# A nanobody against cytochrome c, mutation by mutation

The starting design was a 121-residue nanobody (VHH) set against a patch of loop and helix on its target, a cytochrome c from Gammaproteobacteria. All structures and binding effects described here were computed, not measured.

Target sequence: MKLKTILNPGWVVALGLAVSAFAGSAQAADPRAGAKFYNMHCASCHGTRGKPRMPGVPDFSRGEALFRADSDLIRSIESGQGVMPAFRGLLSTYEMLDVIAYLRTLR

Starting binder sequence: EVQLVESGGGLVQPGGSLRLSCAASGRTDSIDAVGWFRQAPGKGRELVASISTIDGDTYYPDSVEGRFTISRDNAKRMVYLQMNSLRAEDTAVYYCAALALADRDGYAVYWGQGTQVTVSS

Computed backbone of the complex, before any changes:
Amino acid sequence: MKLKTILNPGWVVALGLAVSAFAGSAQAADPRAGAKFYNMHCASCHGTRGKPRMPGVPDFSRGEALFRADSDLIRSIESGQGVMPAFRGLLSTYEMLDVIAYLRTLR
Amino acid sequence: EVQLVESGGGLVQPGGSLRLSCAASGRTDSIDAVGWFRQAPGKGRELVASISTIDGDTYYPDSVEGRFTISRDNAKRMVYLQMNSLRAEDTAVYYCAALALADRDGYAVYWGQGTQVTVSS
Repeated sequence: MKLKTILNPGWVVALGLAVSAFAGSAQAADPRAGAKFYNMHCASCHGTRGKPRMPGVPDFSRGEALFRADSDLIRSIESGQGVMPAFRGLLSTYEMLDVIAYLRTLR
Repeated sequence: EVQLVESGGGLVQPGGSLRLSCAASGRTDSIDAVGWFRQAPGKGRELVASISTIDGDTYYPDSVEGRFTISRDNAKRMVYLQMNSLRAEDTAVYYCAALALADRDGYAVYWGQGTQVTVSS
């Protein structure tokens, strides 16, 4: 019943994904929702594809600013940094994670 | 966890070449990008090359474009920085960094210890 049930590629893929993606897919950030939050709150300075529109703003299209842990990015979004306003109380932690997931797609 | 060890730094004349290596160990399958940073004395770290392990896309700032090349040997878990046409202003400690998915905490950045590159005129 176990491994010798070599039914197929679909079943094997589902098993593998279920094991590794259990916590991830159930609670995974949504980059599509993140793009909406980004365009609403972030794009005026950071650009619609992460190319900055203001001096001193990081260029997300080139990946440099994304060499930062998610916890560090959340802290920057929550508390603000330099000319970037704080978003604590404006975005939930889940919405911040969605934005970060979207930012990870801009590379 | 991911561990990174740089090697290949040294003393080189202006116009010379040097190849840096970054050996990755641990959960290397979780690495989504590798970057080379440098830090000159009294300055902040700056990215000089990066490569995505997902699609192989590379990035270089203007200061090194055309002179530096990042490459990857996935089978050996190695990332390289080929530095050509070196200049005195390239003198710095060079660090390898990996953007990797940590278990439950999302992405983390792992750093090597650094390797010194000195270009003496």

Numbering runs sequentially along each chain, without an antibody scheme. The binder gathered around Phe67, an aromatic residue in a target loop, using Ala33 of CDR1, Phe37 of the framework, Ser50 of CDR2, and Ala97, Leu99 and Val109 of CDR3. Leu99 also reached target Arg104, and Val109 target Arg68. Binder Tyr107 lay against the target's helical Asp70 and Arg104, hydrogen-bonding to Asp70 through its backbone. Binder Leu47 and Tyr59 met target Glu64 and Arg62, respectively.

Each round mutated the baseline, meaning the best design so far.

## CDR3 and the surroundings of target Phe67

Round 1 made V34L+G106L. Val34 in CDR1 had only grazed target Phe67, as Gly106 in CDR3 had target Asp70. As far as predicted binding went, the pair was beneficial, and it became the baseline. Leu34 remained peripheral, but Leu106 packed against target Asp70 and Leu97, and binder Tyr59 gained contact with target Glu64. The new hydrophobic contact with Leu97 was a plausible cause, though the mutations were not tested separately.

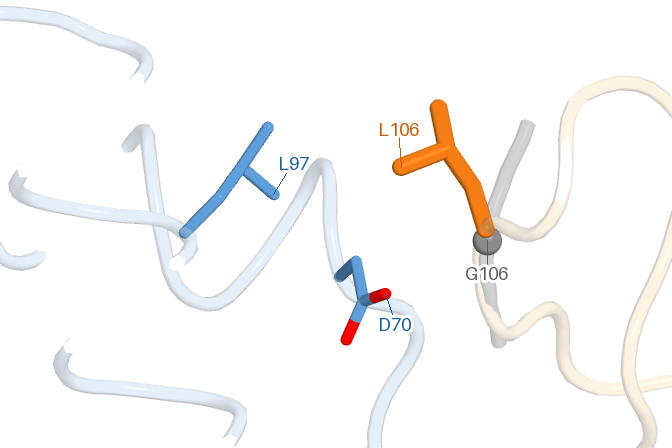
G106L beside target Asp70 and Leu97, with the old side chain in gray, the new one in orange and target residues in blue. Each close-up shows one of several predicted models, with close polar atoms joined by dashes; the text follows the consensus of the predictions, so the two can differ.

Round 2 tried S50A+L99F, changing two residues that rested on target Phe67. The substitutions sharply reduced predicted affinity and were dropped. No reliable pose emerged, so crowding by the larger ring and loss of the serine hydroxyl were only possible explanations.

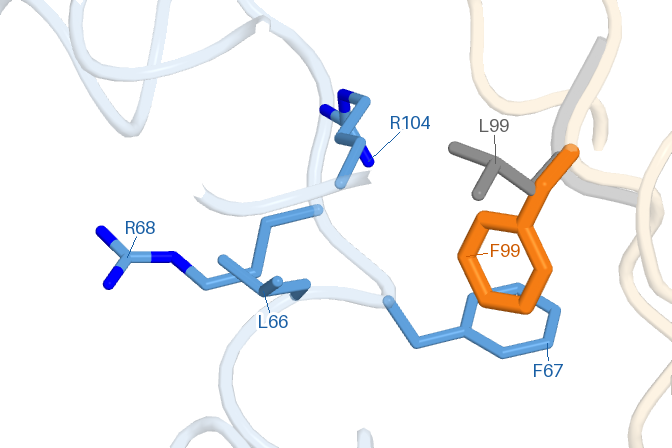
L99F laid onto the earlier design's pose, with target Leu66, Phe67, Arg68 and Arg104.

Round 3 combined L34V+L99D+A108S. Leu99 had packed against target Phe67, while Leu34 brushed that ring and Ala108 brushed target Ala69. The variant was predicted to perform far worse than the baseline and could not be placed with confidence. Burying a carboxylate against an aromatic ring is costly, which made Asp99 the leading suspect.

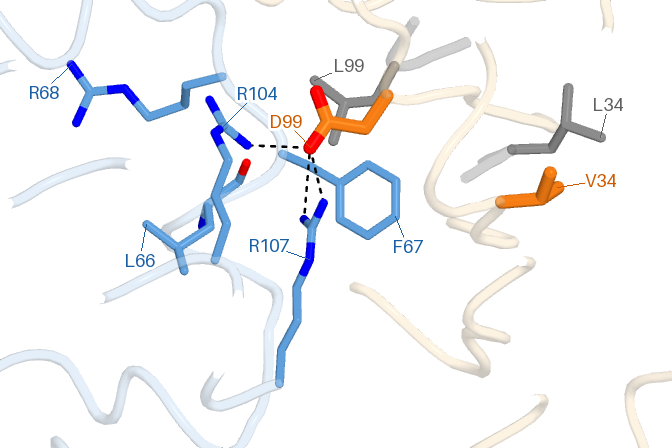
L99D and L34V with target Leu66, Phe67, Arg68, Arg104 and Arg107.

Round 4 made L34S+Y107K, replacing the leucine at the edge of target Phe67 and the tyrosine lying on target Asp70 and Arg104. For modelled binding, this was detrimental. Lys107 kept the backbone hydrogen bonds and packing with Asp70, but replaced the contact with Arg104 by a nearby positive charge, probably a repulsive one. Binder Leu47 gained contact with Phe67, while binder Tyr59 stopped packing against target Glu64.

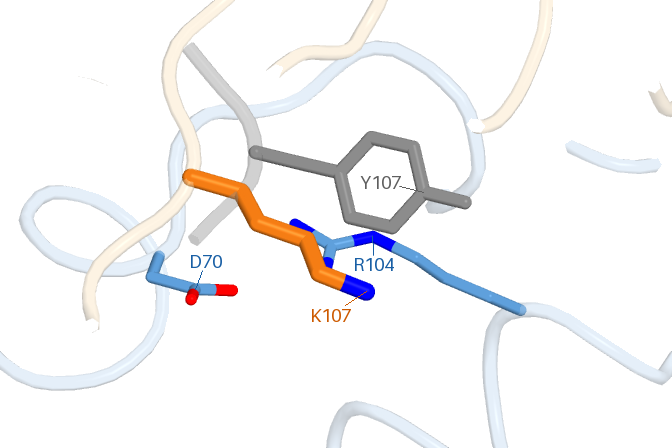
Y107K with target Asp70 and Arg104.

Round 5 tested Y59V+L99F. Tyr59 in CDR2 had touched and hydrogen-bonded to target Glu64, and Leu99 had sat against target Phe67. The substitutions greatly reduced computed affinity, leaving no dependable pose. Sharing L99F with round 2 cast suspicion on that mutation, although valine also could not supply the tyrosine's hydrogen bond.

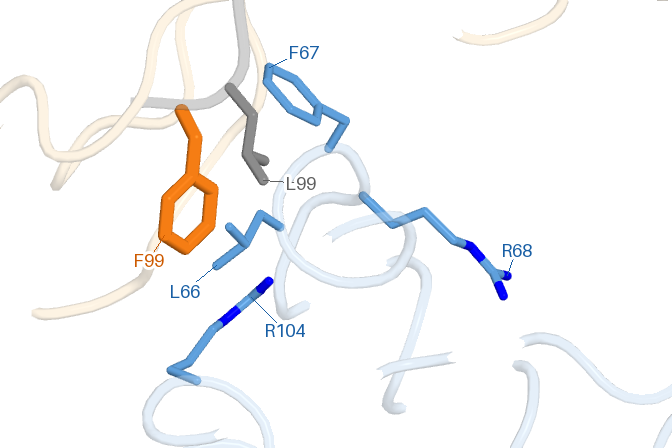
L99F with target Leu66, Phe67, Arg68 and Arg104.

Round 6 changed the same neighbor of target Phe67 alone, with L99M. In the prediction, this variant performed far worse than the baseline and had no trustworthy pose. Here the loss belonged to position 99. Methionine is hydrophobic and similar in size, so the site probably depended on leucine's particular branched shape.

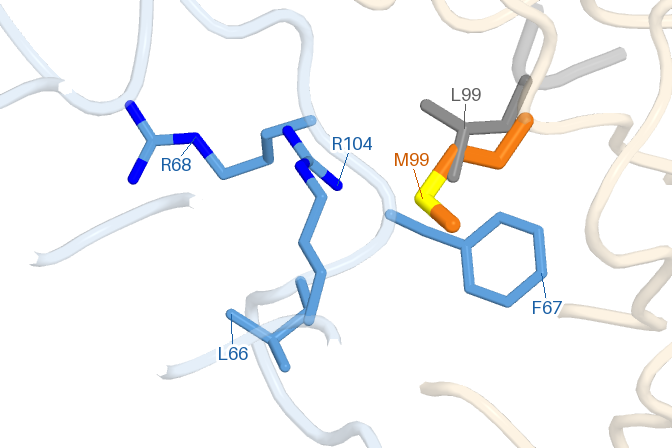
L99M with target Leu66, Phe67, Arg68 and Arg104.

## The contacts with target Asp70 and Glu64

Round 7 introduced G35R+D105Y+Y107W. Gly35 in CDR1 had scarcely met target Phe67, and Asp105 in CDR3 scarcely met target Asp70, whereas Tyr107 engaged both Asp70 and target Arg104. For predicted binding, the trio was severely detrimental. All three residues grew, suggesting crowding, but there was no reliable pose to check this against.

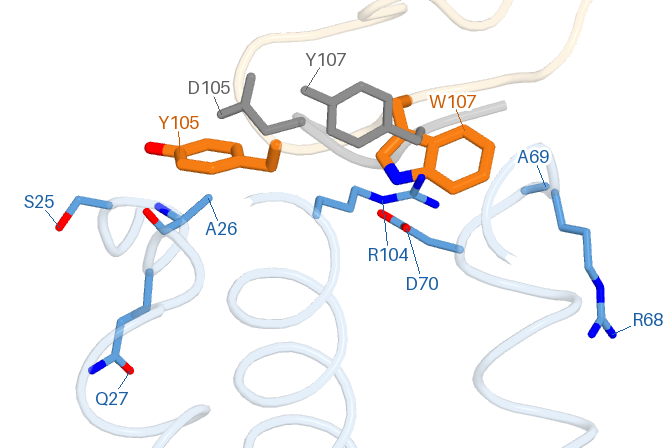
Y107W and D105Y laid onto the earlier design's pose, with target residues including Arg68, Ala69, Asp70 and Arg104.

Round 8 made Y59F+D105Y, altering the hydrogen-bond partner of target Glu64 and the aspartate skimming target Asp70. Expected affinity fell steeply, and the binder's placement became uncertain. Losing the Tyr59 hydroxyl may have mattered, but so may the bulky Tyr105, shared with round 7.

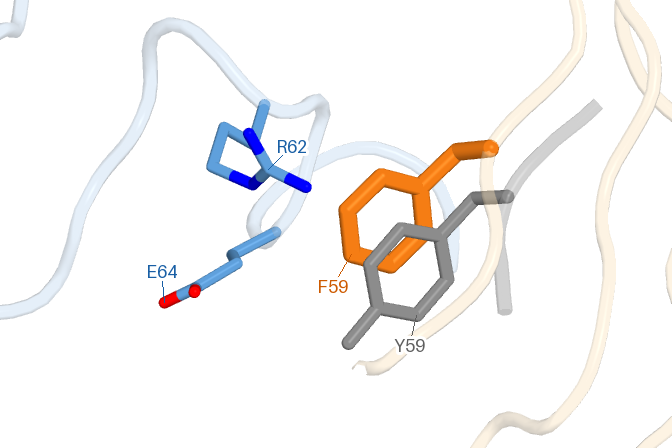
Y59F with target Arg62 and Glu64.

## CDR1 and CDR3 along the target loop

Round 9 tried A33W+L34Y in CDR1, where Ala33 had packed against target Phe67 and Leu34 lay at its fringe. The variant was modelled as far worse than the baseline, with no convincing pose. Two large aromatic side chains may have left too little room for the target's ring.

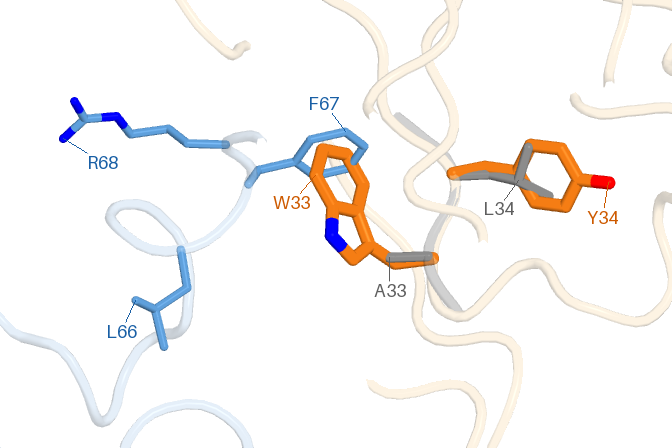
A33W and L34Y laid onto the earlier design's pose, with target Leu66, Phe67 and Arg68.

Round 10 changed that same alanine beside target Phe67 with A33E. As far as predicted binding went, this was beneficial, and it was carried forward. Glu33 still touched Phe67. Binder Leu47 gained a backbone hydrogen bond to target Glu64, and binder Tyr59 moved its packing from Glu64 to target Gly63. Glutamate's methylenes may have covered the ring while holding the charge clear, though the contacts did not settle the reason.

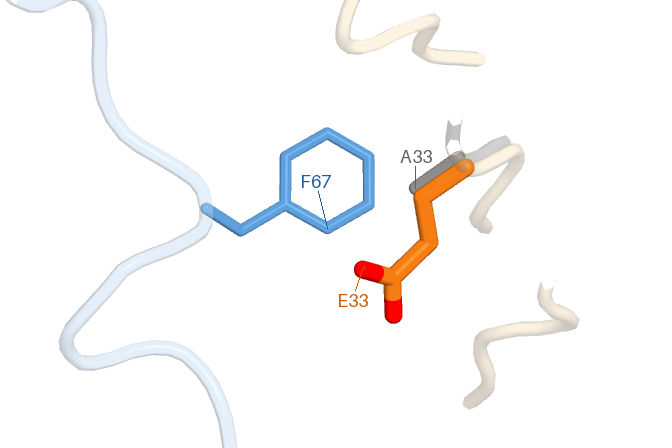
A33E with target Phe67.

Round 11 combined E33G+A98L+D105E. Glu33 had rested on target Phe67, while Ala98 and Asp105 made only glancing contact with target Phe67 and Asp70, respectively. The substitutions greatly reduced predicted affinity and gave no reliable pose. Glycine would have removed packing and leucine added bulk, but the effects could not be separated.

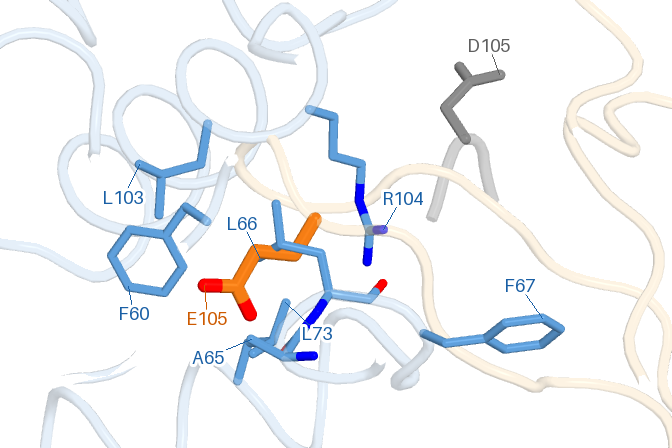
D105E laid onto the earlier design's pose, with target residues including Phe67, Leu73 and Arg104.

Round 12 made L106R+Y107K. Both old residues had touched target Asp70, with Leu106 also on target Leu97 and Tyr107 on target Arg104. The variant was predicted to perform worse than the baseline. Arg106 exchanged Leu97 for target Ile74, and Lys107 again sat near Arg104. Binder Asp57 gained a backbone hydrogen bond to target Arg107, but binder Leu47 and Tyr59 lost target Glu64 and Gly63, respectively. Charge repulsion and lost leucine packing were both plausible costs.

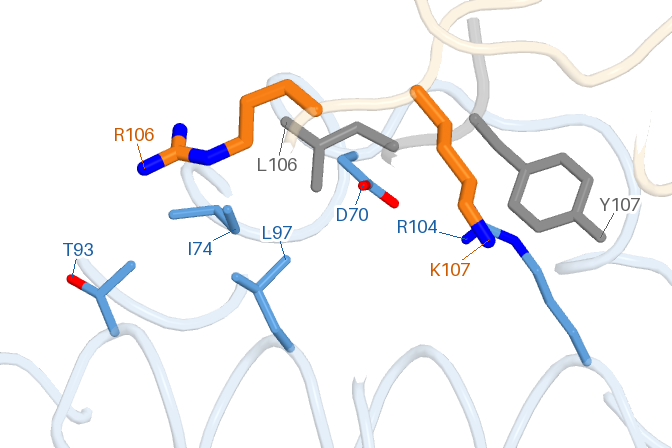
Y107K and L106R with target Asp70, Ile74, Thr93, Leu97 and Arg104.

Round 13 tested G35F+A97F+L99I. Gly35 had grazed target Phe67, Ala97 and Leu99 had packed against it, and Leu99 also reached target Arg104. For computed binding, the set was strongly detrimental, and no pose was dependable. The added rings may have filled the space for Phe67, or isoleucine's different branching may have fitted poorly.

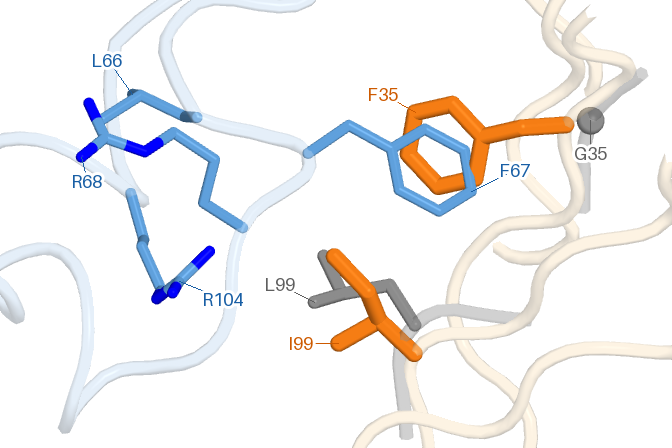
L99I and G35F laid onto the earlier design's pose, with target Leu66, Phe67, Arg68 and Arg104.

Round 14 made L106H+V109I. Leu106 had contacted target Asp70 and Leu97, and Val109 target Phe67 and Arg68. The substitutions reduced modelled affinity. The pose shifted, leaving His106 just brushing Asp70 and Ile109 just brushing target Phe67 and Ala69. Binder Leu47 lost its hydrogen bond, and binder Tyr59 returned from target Gly63 to Glu64. Looser packing at both mutated sites probably contributed.

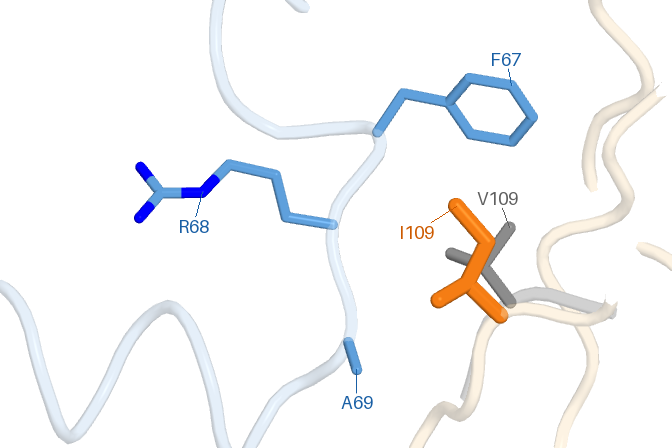
V109I with target Phe67, Arg68 and Ala69.

Round 15 tried E33D+L106G, shortening the glutamate on target Phe67 and removing the side chain on target Asp70 and Leu97. The variant was computed to perform worse than the baseline. Asp33 kept Phe67 and formed a salt bridge with target Arg107, but Gly106 lost Leu97 and hardly reached Asp70, and binder Leu47 lost its hydrogen bond. The salt bridge apparently did not repay the lost packing, consistent with round 1.

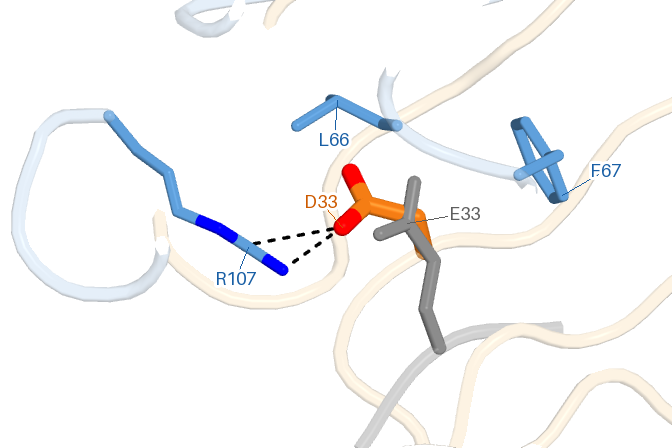
E33D with target Leu66, Phe67 and Arg107.

## The rim of the interface

Round 16 made S52A+D55N in CDR2. Ser52 had no consistent target contact, and Asp55 only skimmed target Arg107. As far as predicted binding went, the pair was beneficial and joined the baseline. Ala52 now grazed Arg107, while Asn55 had no steady partner. Binder Asp57 gained a backbone hydrogen bond to Arg107, binder Tyr59 moved from target Gly63 to Glu64, and binder Leu47 let go of Glu64. The benefit may have been indirect, through a resettling of CDR2.

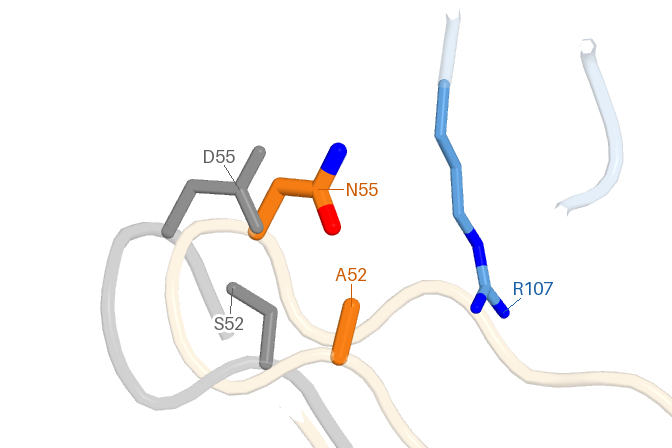
S52A and D55N with target Arg107.

Round 17 combined D32I+A102S+D105G. Asp32 in CDR1 and Ala102 in CDR3 had lacked stable target contacts, and Asp105 had brushed target Asp70. The substitutions enhanced predicted affinity and were kept. Ile32 lightly touched target Arg104, Ser102 and Gly105 made no lasting contact, and binder Asn55 gained a hydrogen bond to the backbone of target Arg107. Removing a negative charge near Asp70 may have helped, but these sparse contacts did not identify a cause.

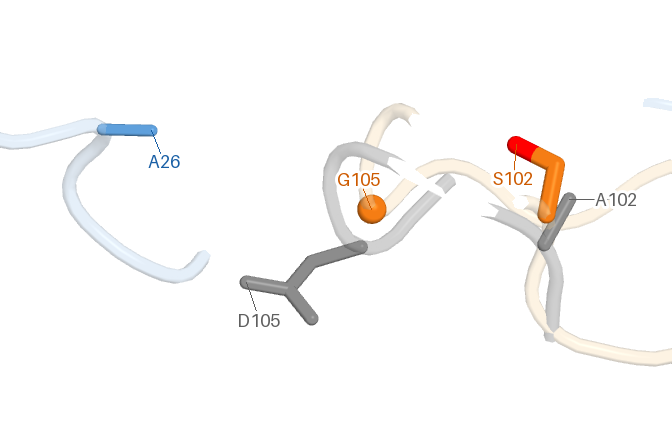
D105G and A102S with target Ala26.

## The whole interface

The round 17 design was the best overall, predicted to bind far better than the start. It carried D32I+A33E+V34L+S52A+D55N+A102S+D105G+G106L. In its confidently modelled interface, binder Glu33 and Asp57 both formed salt bridges with target Arg107, and binder Leu47 joined the cluster around target Phe67.

Final binder sequence: EVQLVESGGGLVQPGGSLRLSCAASGRTDSIIELGWFRQAPGKGRELVASIATINGDTYYPDSVEGRFTISRDNAKRMVYLQMNSLRAEDTAVYYCAALALSDRGLYAVYWGQGTQVTVSS

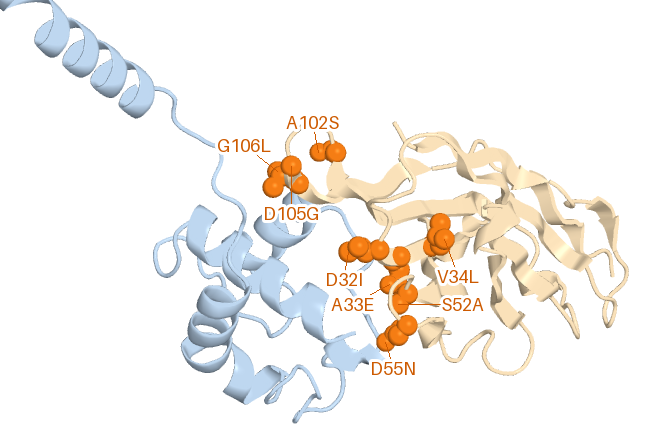
The whole final complex, with the target in pale blue, the binder in pale orange and side chains that differ from the start as orange spheres.

The predictions favored a snug, largely nonpolar pocket for target Phe67, lined by binder Glu33, Phe37, Leu47, Ser50, Ala97, Leu99 and Val109. The clearest preference was for leucine at 99, where even methionine was very costly. Beside the pocket, they favored binder Leu106 against target Leu97, and binder Tyr107 against target Arg104 with its backbone bonded to target Asp70. Around target Arg107, the favored design offered acidic residues at 33 and 57, a small alanine at 52 and a hydrogen-bonding asparagine at 55, while it kept Tyr59 against target Arg62 and Glu64.

The predictions disfavored variants with large aromatics at binder positions 33, 35 or 97, positive charge at 106 or 107, or a replacement for Leu106 or Tyr59. Those cautions came from combined mutations, so they were less certain than the case for keeping Leu99.